Biochemist: The target is RsfS, the bacterial ribosomal silencing factor, and the starting binder is an 87-residue miniprotein.
Target sequence: MTPKKLARTAGNLALEKNGFDVFLLDIRKLSDMANYFVICSGSVDIHIKAIADNIIEGLKKKDVRAWHIEGYKNLQWVLLDYVSVVVHIFQPQIRSYYSLEKLWGDAPLEKLG
Starting binder sequence: MKKVKAEPDMPLLPWNIIAYAVELDDGDILLVFYDPKTDEVEIKVVPPDEPNNPEEVEFEELSEELKEKVLEYVERAKRYYKERKKR

A model of the two together, with the target as the first chain:
Amino acid sequence: MTPKKLARTAGNLALEKNGFDVFLLDIRKLSDMANYFVICSGSVDIHIKAIADNIIEGLKKKDVRAWHIEGYKNLQWVLLDYVSVVVHIFQPQIRSYYSLEKLWGDAPLEKLG
Amino acid sequence: MKKVKAEPDMPLLPWNIIAYAVELDDGDILLVFYDPKTDEVEIKVVPPDEPNNPEEVEFEELSEELKEKVLEYVERAKRYYKERKKR
């Protein structure tokens, strides 16, 4: 699976569980560590868990497994690291706060769904 | 005294900046940004009732407990960056 197809698949899996503000960011010009970010939001911890679990299981069915998972215990900012693609799942207040939009504002982005 | 309520997250950012977002026991969110290219650390504190108003904080202004946590997060970020770079 190409990095772009992986990112799009992850984003669509987030949408299946009502993830919102789902974006695919092309970070190839900004980072040498990954090709794409997938950014999405969940309203509360239980919602973020549902999104994260659906991405993990959906990609696992395609024989794609995360290299690293972070934040899954607390479910405020979950990171799923698939090496070429990194998935970020936030509660909205975390996303808006830290000028996180500014940090990604230079990357080409596509809104999914 | 502010304490970490939850374990830190370690997201990968587009400028190779590694950030931690952790909830403190008073509800504030501590953000720790580490840029492995410049070896610089940026710290912000965000009250939960003012999410659009983050306050940048100097390391020296933190309590000793939070200073130790920030150093621990930065070391974890350095290890993550080094390990990921081998991939």

Structural biologist: Every structure and every better-or-worse call here comes from computation; no measurement has confirmed any of them.

Biochemist: Is Pro11 to Met likely to hurt the interaction with the target? Pro11 lies on the binder's first strand, against the target's Trp77.

Structural biologist: No, it is predicted to help, and Met11 joins the parent. It still rests on Trp77. Elsewhere, binder Trp15 gains a backbone bond with Leu30 and Asn16 bonds to Asp32, while Arg76 loses its salt bridge to Glu70. A long, flexible, nonpolar side chain probably suits the aromatic surface.

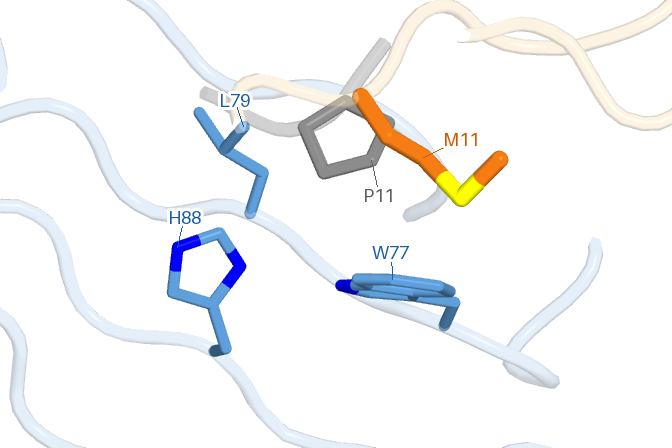
Pro11 to Met beside the target's Trp77, Leu79 and His88, with the old side chain gray, the new one orange and target residues blue. Only one of the repeated predictions is pictured each time, with dashes for its possible hydrogen bonds; the text follows the consensus of the predictions, so the two can differ.

Biochemist: How does Asn52 to Ser look for binding? Asn52 sits in a loop, only grazing the target's Ser96.

Structural biologist: Unremarkable: predicted binding is unchanged, and the parent stays as it was. Ser52 lies just within reach of Ser99 and Lys102. One marginal contact replaces another, which probably explains the flat result.

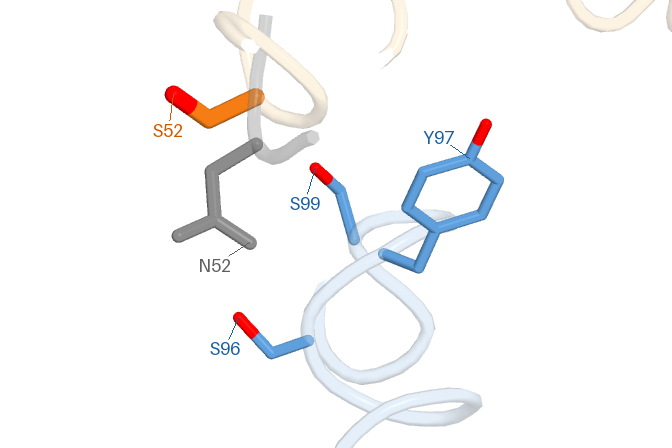
Asn52 to Ser, with the target's Ser96, Tyr97 and Ser99.

Biochemist: Should I expect Asp9 to Asn plus Arg84 to His to leave binding intact, or change it? Strand residue Asp9 bonds to the target's Asn74 and packs on Gly71, but lies near Glu70, which is also negative. Helix residue Arg84 forms a salt bridge with Asp81, bonds to the backbone of Met33 and Val83, and packs on Met33, Trp67 and Val83.

Structural biologist: Change it, for the better, according to the model; both replacements are carried forward. Asn9 keeps the Asn74 bond and now touches Trp77. His84 keeps its packing and the Met33 backbone bond, and holds Asp81 by a hydrogen bond. Removing a negative charge near Glu70 may help, but the two changes were not separated.

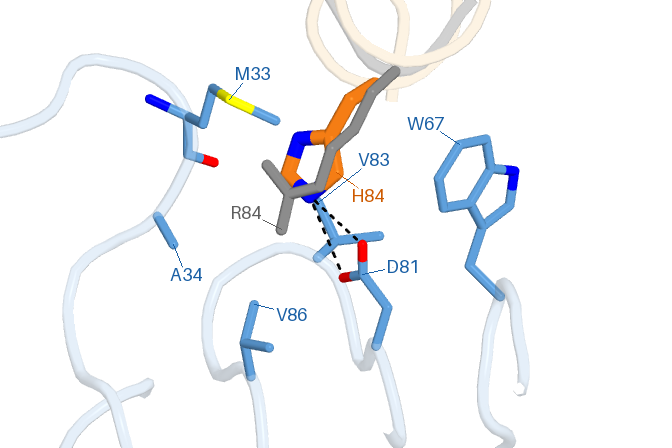
Arg84 to His, with the target's Met33, Ala34, Trp67, Asp81, Val83 and Val86.

Biochemist: How would you characterise the impact of Phe33 to Leu plus Tyr80 to Gln on the bound state? Phe33, on a strand, lightly touches the target's Leu103. Tyr80, on the helix, packs on Met33, Trp67 and His68 and bonds to Asp81.

Structural biologist: It is strongly destabilised in the prediction, so the parent stands. Leu33 has no steady contact, and Gln80 keeps only Trp67. The loss of Tyr80's aromatic ring is a likely contributor, though Phe33 changed too.

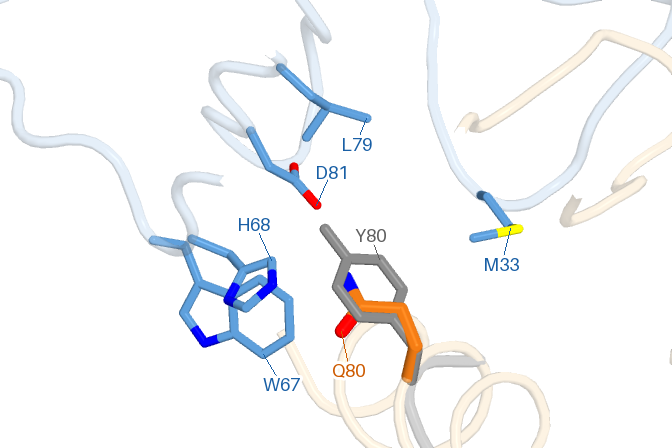
Tyr80 to Gln, with the target's Met33, Trp67, His68, Leu79 and Asp81.

Biochemist: Is Lys44 to Glu likely to hurt the interaction? Lys44 is on a strand, with no steady contact to the target.

Structural biologist: No, the interaction is predicted to stay about the same, and the parent is kept. Glu44 has no steady contact either, so even a reversed charge probably has little to act on.

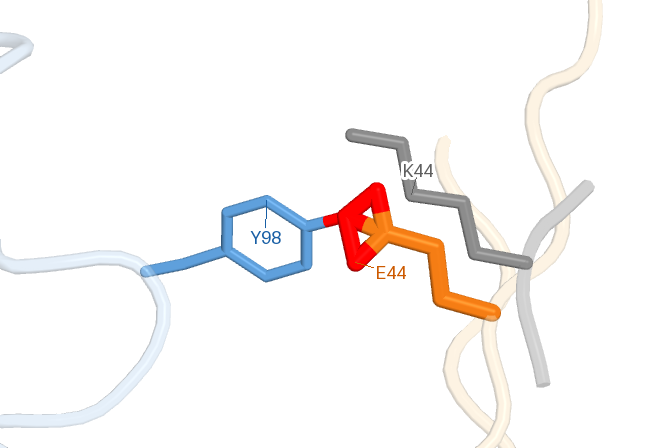
Lys44 to Glu, with the target's Tyr98.

Biochemist: How does Met11 to Ile look for binding? In the parent, Met11 packs on the target's Trp77 and Leu100.

Structural biologist: Unremarkable, with predicted binding about level; Met11 stays. Ile11 keeps Trp77 but not Leu100, and neighbouring Leu12 loses Met33. Both side chains are nonpolar, which may be enough here.

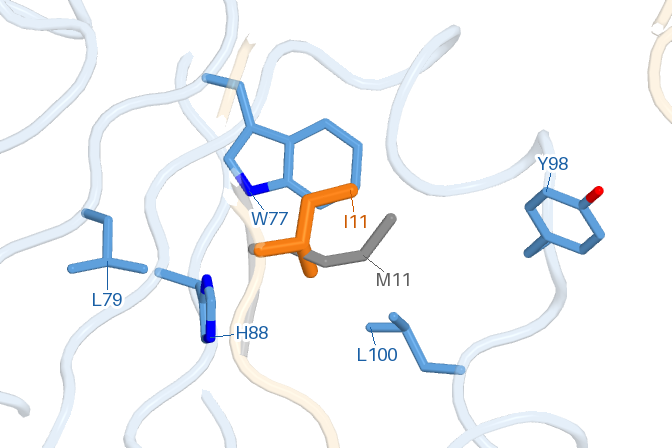
Met11 to Ile, with the target's Trp77, Leu79, His88, Tyr98 and Leu100.

Biochemist: Should I expect Tyr80 to Phe, Glu83 to Asn and His84 to Tyr to leave binding intact, or change it? All three are on the helix. Tyr80 contacts the target's Met33, Trp67, His68 and Asp81; Glu83 packs on Trp67; His84 touches Met33, Trp67 and Val83 and bonds to Asp81 and the Met33 backbone.

Structural biologist: Change it, much for the worse, by prediction; none is kept. Phe80 holds Trp67 and His68, Asn83 barely reaches Trp67, and Tyr84 keeps only Met33. Positions 80 and 84 both lose their hydrogen bonds to Asp81. That lost polarity may matter, even though binder Arg87 gains a salt bridge there.

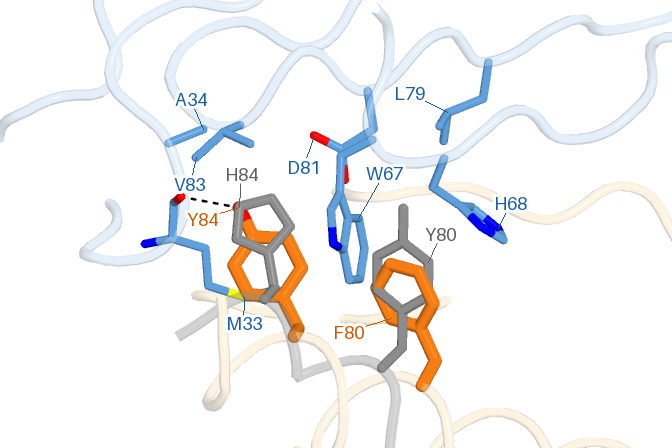
Tyr80 to Phe and His84 to Tyr, with the target's Met33, Ala34, Trp67, His68, Leu79, Asp81 and Val83.

Biochemist: How would you characterise the impact of Tyr80 to Lys plus Arg87 to Met? Tyr80 has the contacts just described, and Arg87, near the binder's end, packs on the target's Trp67 and Val83.

Structural biologist: The bound state is predicted to be destabilised, and the parent stays. Met87 keeps both of its neighbours. Lys80 forms a salt bridge with Asp81 but loses Met33, Trp67 and His68, so charge alone probably doesn't replace an aromatic ring.

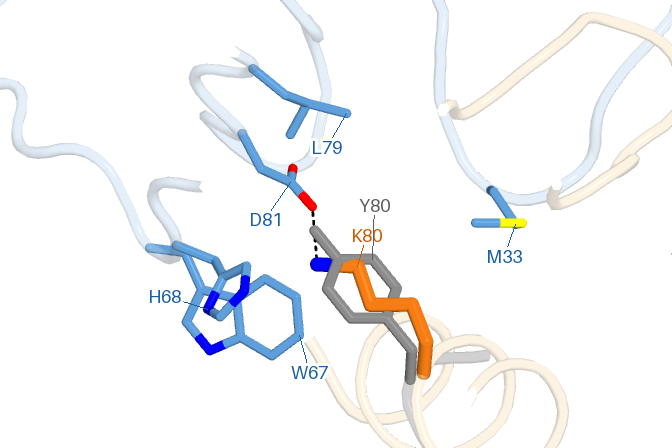
Tyr80 to Lys, with the target's Met33, Trp67, His68, Leu79 and Asp81.

Biochemist: Are Leu13 to Arg, Ile29 to Leu and Arg87 to Ile likely to hurt the interaction? Leu13, on the first strand, packs on the target's Leu103; Ile29, on the third, packs on Tyr97 and Tyr98; Arg87 packs on Trp67 and Val83.

Structural biologist: Yes, the model expects weaker binding, and the parent is retained. Arg13 still touches Leu103, Leu29 loses Tyr98, and Ile87 keeps its contacts. A charge against nonpolar Leu103 is one plausible cost, but the trio can't be untangled.

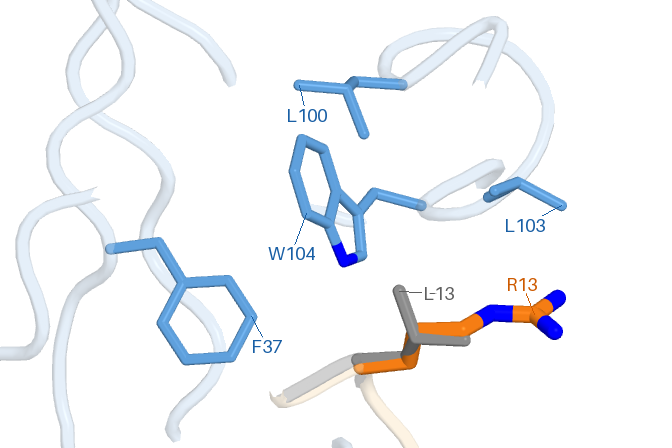
Leu13 to Arg, with the target's Phe37, Leu100, Leu103 and Trp104.

Biochemist: How do Ala6 to Ser, Met10 to Lys and Val46 to Asn look for binding? Ala6 has no steady contact, Met10 packs on the target's Glu70, and Val46 brushes Tyr97.

Structural biologist: Unremarkable; predicted binding is about the same and the parent holds. Ser6 and Asn46 change little locally. Lys10 gains a salt bridge with Glu70, and the contacts don't show why that brings no benefit.

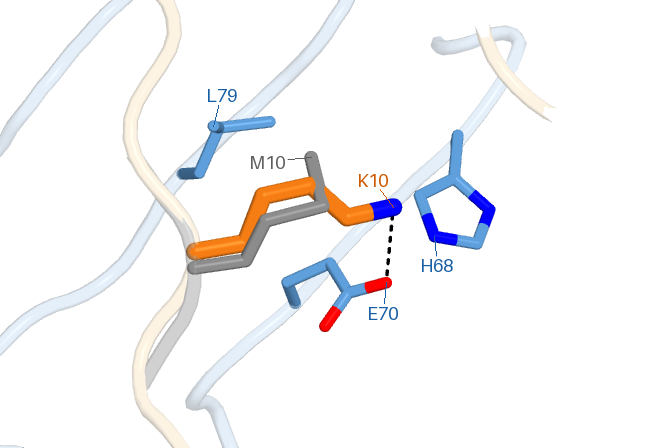
Met10 to Lys, with the target's His68, Glu70 and Leu79.

Biochemist: Should I expect Ala6 to Ser, Trp15 to Lys and Val46 to Asn to leave binding intact, or change it? Trp15, in a loop, packs on the target's Leu30 and Leu103 and shares a backbone bond with Leu30. Ala6 and Val46 are as before.

Structural biologist: Change it, greatly for the better, in the prediction; all three join the parent. Lys15 barely touches Leu30, and Ser6 grazes Asn74. Asn46 now bonds to Tyr97, Asn9 bonds to the Trp77 backbone, and Met10's backbone bonds to Glu70. Those new polar contacts may outweigh the lost Trp15 packing, but no single replacement can claim the gain.

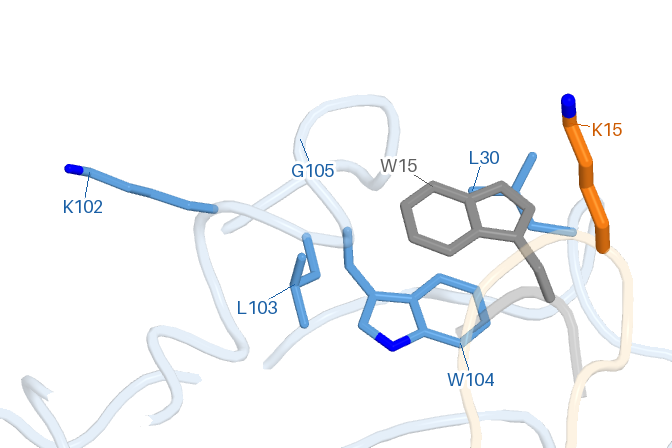
Trp15 to Lys, with the target's Leu30, Lys102, Leu103, Trp104 and Gly105.

Biochemist: How would you characterise the impact of Ile18 to Leu plus Lys86 to Arg? Ile18, on the second strand, packs on the target's Met33. Lys86, after the helix, bonds to the backbones of Arg28, Ser31 and Ala34, pairs backbone to backbone with Asp32, and packs on Asp32 and Met33.

Structural biologist: The bound state is predicted to be heavily destabilised; neither is kept. The binder shifts, and both new residues lose steady contact. Arg keeps the positive charge but is bulkier, so size may be a problem at 86, with Leu18 a possible contributor.

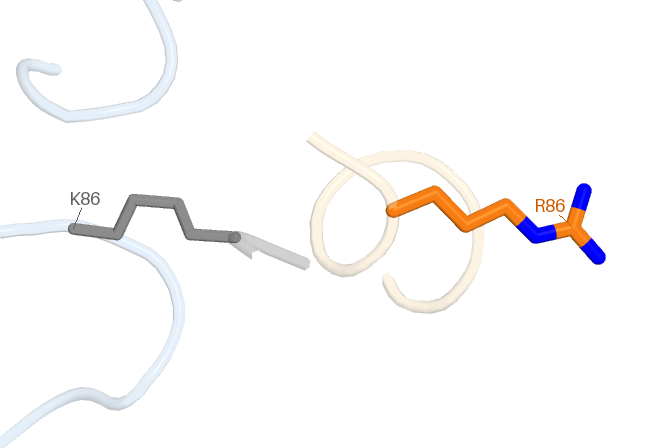
Lys86 to Arg, with the old binder laid onto the new pose and no target residue close enough to be drawn.

Biochemist: Are Asn9 to Arg, Leu13 to Asp and Tyr80 to Lys likely to hurt the interaction? Asn9 packs on the target's Trp77 and bonds to its backbone; Leu13 lightly touches Leu100, Leu103 and Trp104; Tyr80 packs on Met33 and Asp81 and bonds to Asp81.

Structural biologist: Yes, severely, by prediction, and the parent remains. The model can't place this design reliably, so it offers no contacts to interpret. Asp13 would put a charge in a largely nonpolar area, one possible cause among three.

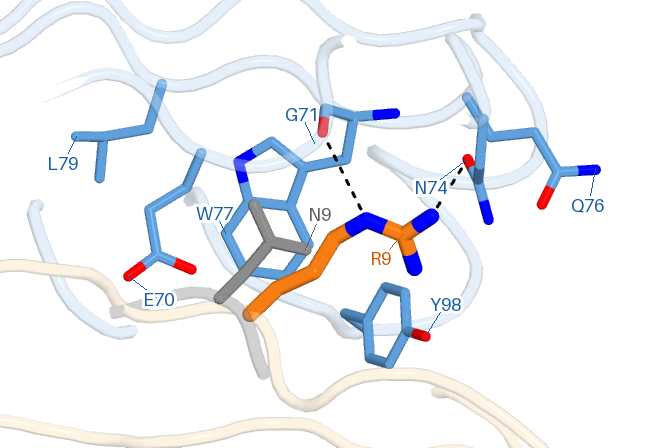
Asn9 to Arg, with the target's Glu70, Gly71, Asn74, Gln76, Trp77, Leu79 and Tyr98.

Biochemist: How do Pro14 to His, Ile29 to Leu and Asn46 to Asp look for binding? Pro14, on the first strand, packs on the target's Leu103 and Trp104; Ile29 packs on Tyr97; Asn46 bonds to Tyr97.

Structural biologist: Poor; predicted binding deteriorates sharply, and the parent stays. His14 adds Leu30 and a bond to the Leu103 backbone, and Leu29 adds Tyr98. Yet Asp46 loses its bond to Tyr97, and the whole binder shifts, costing Asn9 and Met10 their hydrogen bonds. Richer contacts at 14 evidently don't make up for this in the model.

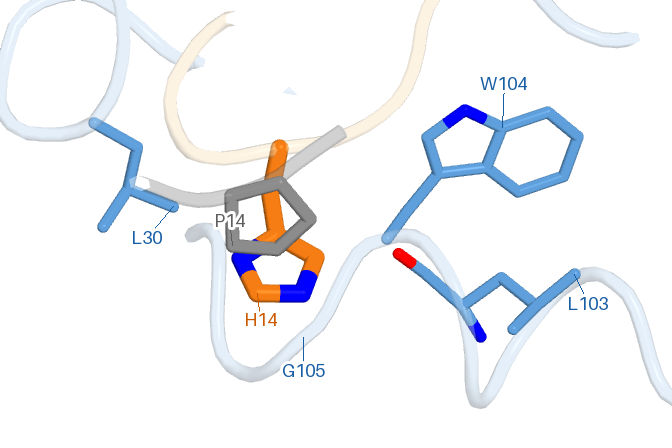
Pro14 to His, with the target's Leu30, Leu103, Trp104 and Gly105.

Biochemist: Should I expect Asn16 to Ser to leave binding intact, or change it? Asn16, on the second strand, packs on the target's Asp32 and bonds to both that residue and its backbone.

Structural biologist: Change it, much for the worse, the model says; Asn16 stays. Ser16 still bonds to Asp32 and adds Ser31, so the local contacts don't explain the drop. Farther off, Lys86 loses its bonds to the Arg28 and Ser31 backbones. Serine's smaller size may be behind this.

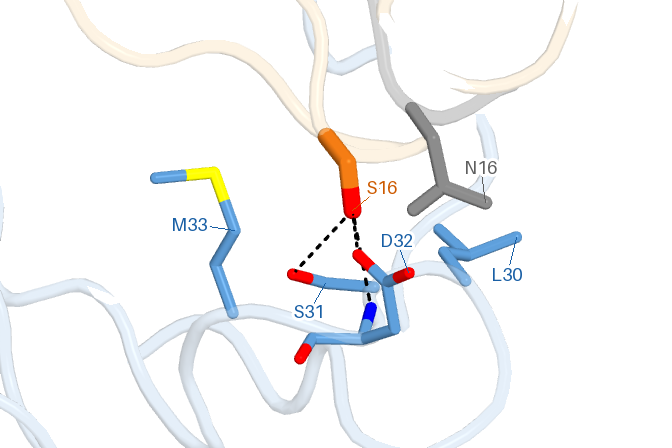
Asn16 to Ser, with the target's Leu30, Ser31, Asp32 and Met33.

Biochemist: How would you characterise the impact of Met10 to Gln, Leu13 to Phe and Ile29 to Val? Met10 packs on the target's Leu79, and its backbone bonds to Glu70. Leu13 grazes Leu100, Leu103 and Trp104; Ile29 packs on Tyr97.

Structural biologist: The bound state is predicted to be strongly destabilised, and the parent is unchanged. Phe13 packs more fully and also reaches Trp77, while Val29 adds Tyr98. But Gln10 loses Leu79 and the backbone bond, and Asn9 loses Trp77. The larger Phe13 may disturb its neighbours.

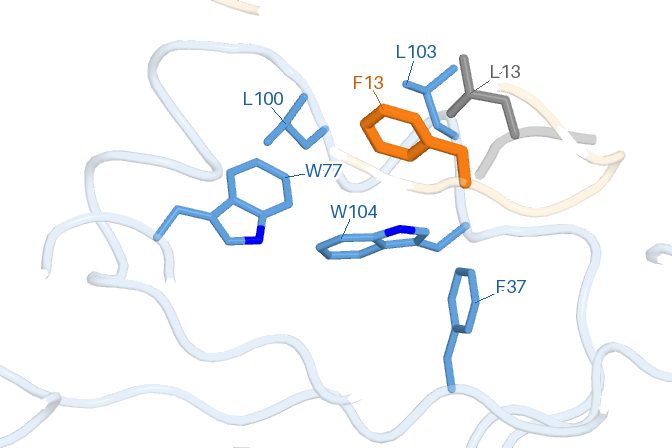
Leu13 to Phe, with the target's Phe37, Trp77, Leu100, Leu103 and Trp104.

Biochemist: Are Pro8 to Ala, Leu12 to Pro and Tyr80 to Leu likely to hurt the interaction? Pro8 barely touches the target's Glu70. Leu12 packs on Met33 and Phe37, with a backbone bond to Trp104. Tyr80 still packs on Met33 and Asp81 and bonds to Asp81.

Structural biologist: Yes, by a wide margin in the prediction; all three are dropped. Ala8 is little different. Pro12 swaps Met33 for His88 and keeps its backbone bond, while Leu80 touches only Trp67. Leu80 cannot hydrogen-bond to Asp81 through its side chain, a likely part of the loss.

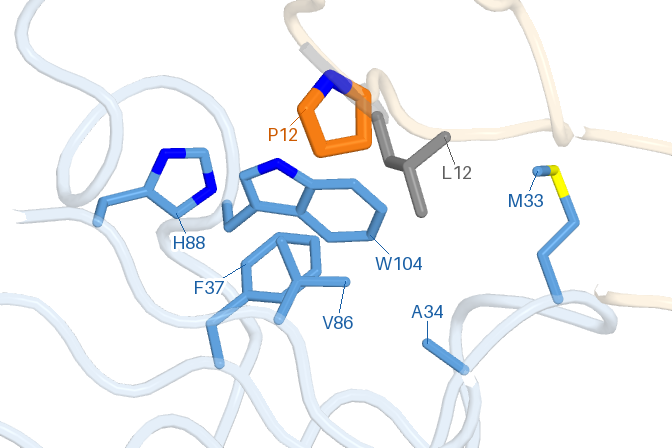
Leu12 to Pro, with the target's Met33, Ala34, Phe37, Val86, His88 and Trp104.

Biochemist: How do Asn9 to His, Met10 to Leu and Leu13 to Met look for binding? These are the same three first-strand positions, with their parent contacts to the target's Trp77, Glu70, Leu79 and the Leu103 area.

Structural biologist: Unremarkable, with predicted binding about the same; the parent stays. His9 keeps the Trp77 backbone bond and adds Glu70 and Leu79. Leu10 keeps its backbone bond, and Met13 packs on Leu103. Against that, Leu12 and Ile18 lose Met33, so gains and losses may cancel.

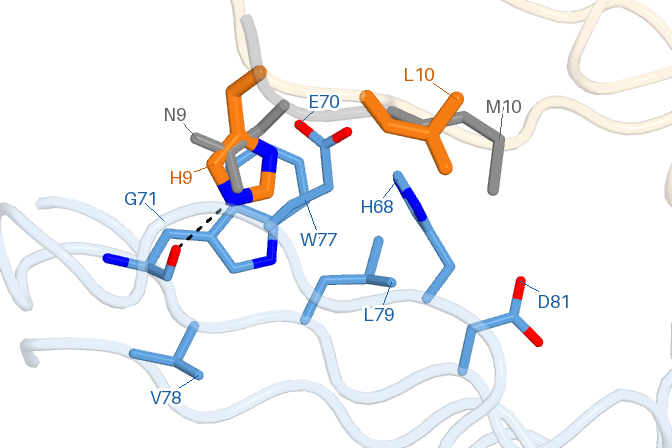
Asn9 to His and Met10 to Leu, with the target's His68, Glu70, Gly71, Trp77, Val78, Leu79 and Asp81.

Biochemist: Should I expect Met11 to Leu, Ile29 to Asp and Lys85 to Glu to leave binding intact, or change it? Met11 packs on the target's Trp77 and Tyr98, Ile29 on Tyr97, and Lys85 grazes Asp32 and Met33.

Structural biologist: Change it, far for the worse, by prediction; none is kept. Leu11 loses Tyr98, Asp29 gains a bond to Tyr98, and Glu85 has no steady contact. The binder shifts, and Asn9 and Met10 lose their bonds. Turning Lys85 negative near Asp32 may contribute.

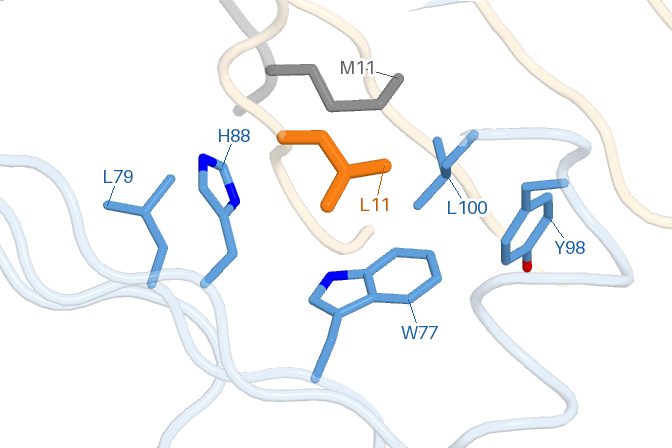
Met11 to Leu, with the target's Trp77, Leu79, His88, Tyr98 and Leu100.

Biochemist: Which design finishes as the overall best?

Structural biologist: The one that brought in Ser6, Lys15 and Asn46, on top of Asn9, Met11 and His84. It is predicted to bind far better than the start.
Final binder sequence: MKKVKSEPNMMLLPKNIIAYAVELDDGDILLVFYDPKTDEVEIKVNPPDEPNNPEEVEFEELSEELKEKVLEYVERAKRYYKEHKKR

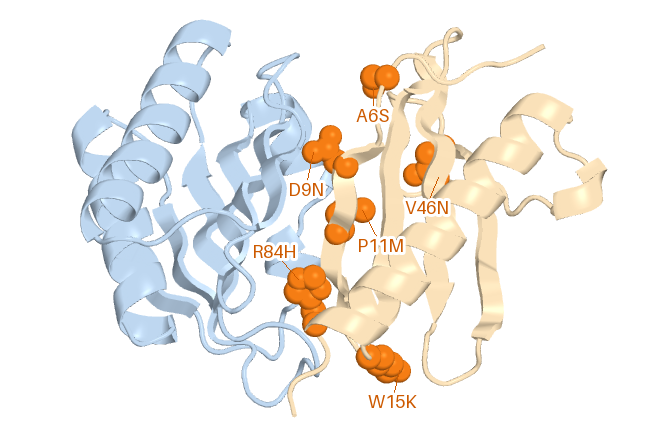
The whole final complex, target pale blue and binder pale orange, with side chains that differ from the start as orange spheres.

Biochemist: What does this target want from a binder?

Structural biologist: The predictions favor a nonpolar first strand. Met11 beats Pro against the target's Trp77, and Ile does about as well. Leu12 covers Met33 and Phe37. Position 13 tolerates Met, while Arg, Asp and Phe appear only in losing combinations.

Near Asp32, they favor Asn16, the clearest case because Ser was tested alone, and Lys86, though Arg86 was tested only alongside Leu18. On the helix, keep Tyr80, which offers both a ring and a bond to Asp81: Gln, Phe, Lys and Leu all sit in losing designs, always with other changes. His84 works beside it.

Asn9 and Asn46 supply polar contacts to Trp77's backbone and Tyr97. His9 is tolerated, but Asp46 is suspect. Ile29 is best left alone, since Leu, Val and Asp there all came in losing groups. Lys15 looks better than Trp, though its partners may share the credit.

Avoid negative charge near Glu70 and Asp32, and don't judge a replacement by its own new contacts alone: several designs gained some locally and were still predicted to bind far worse.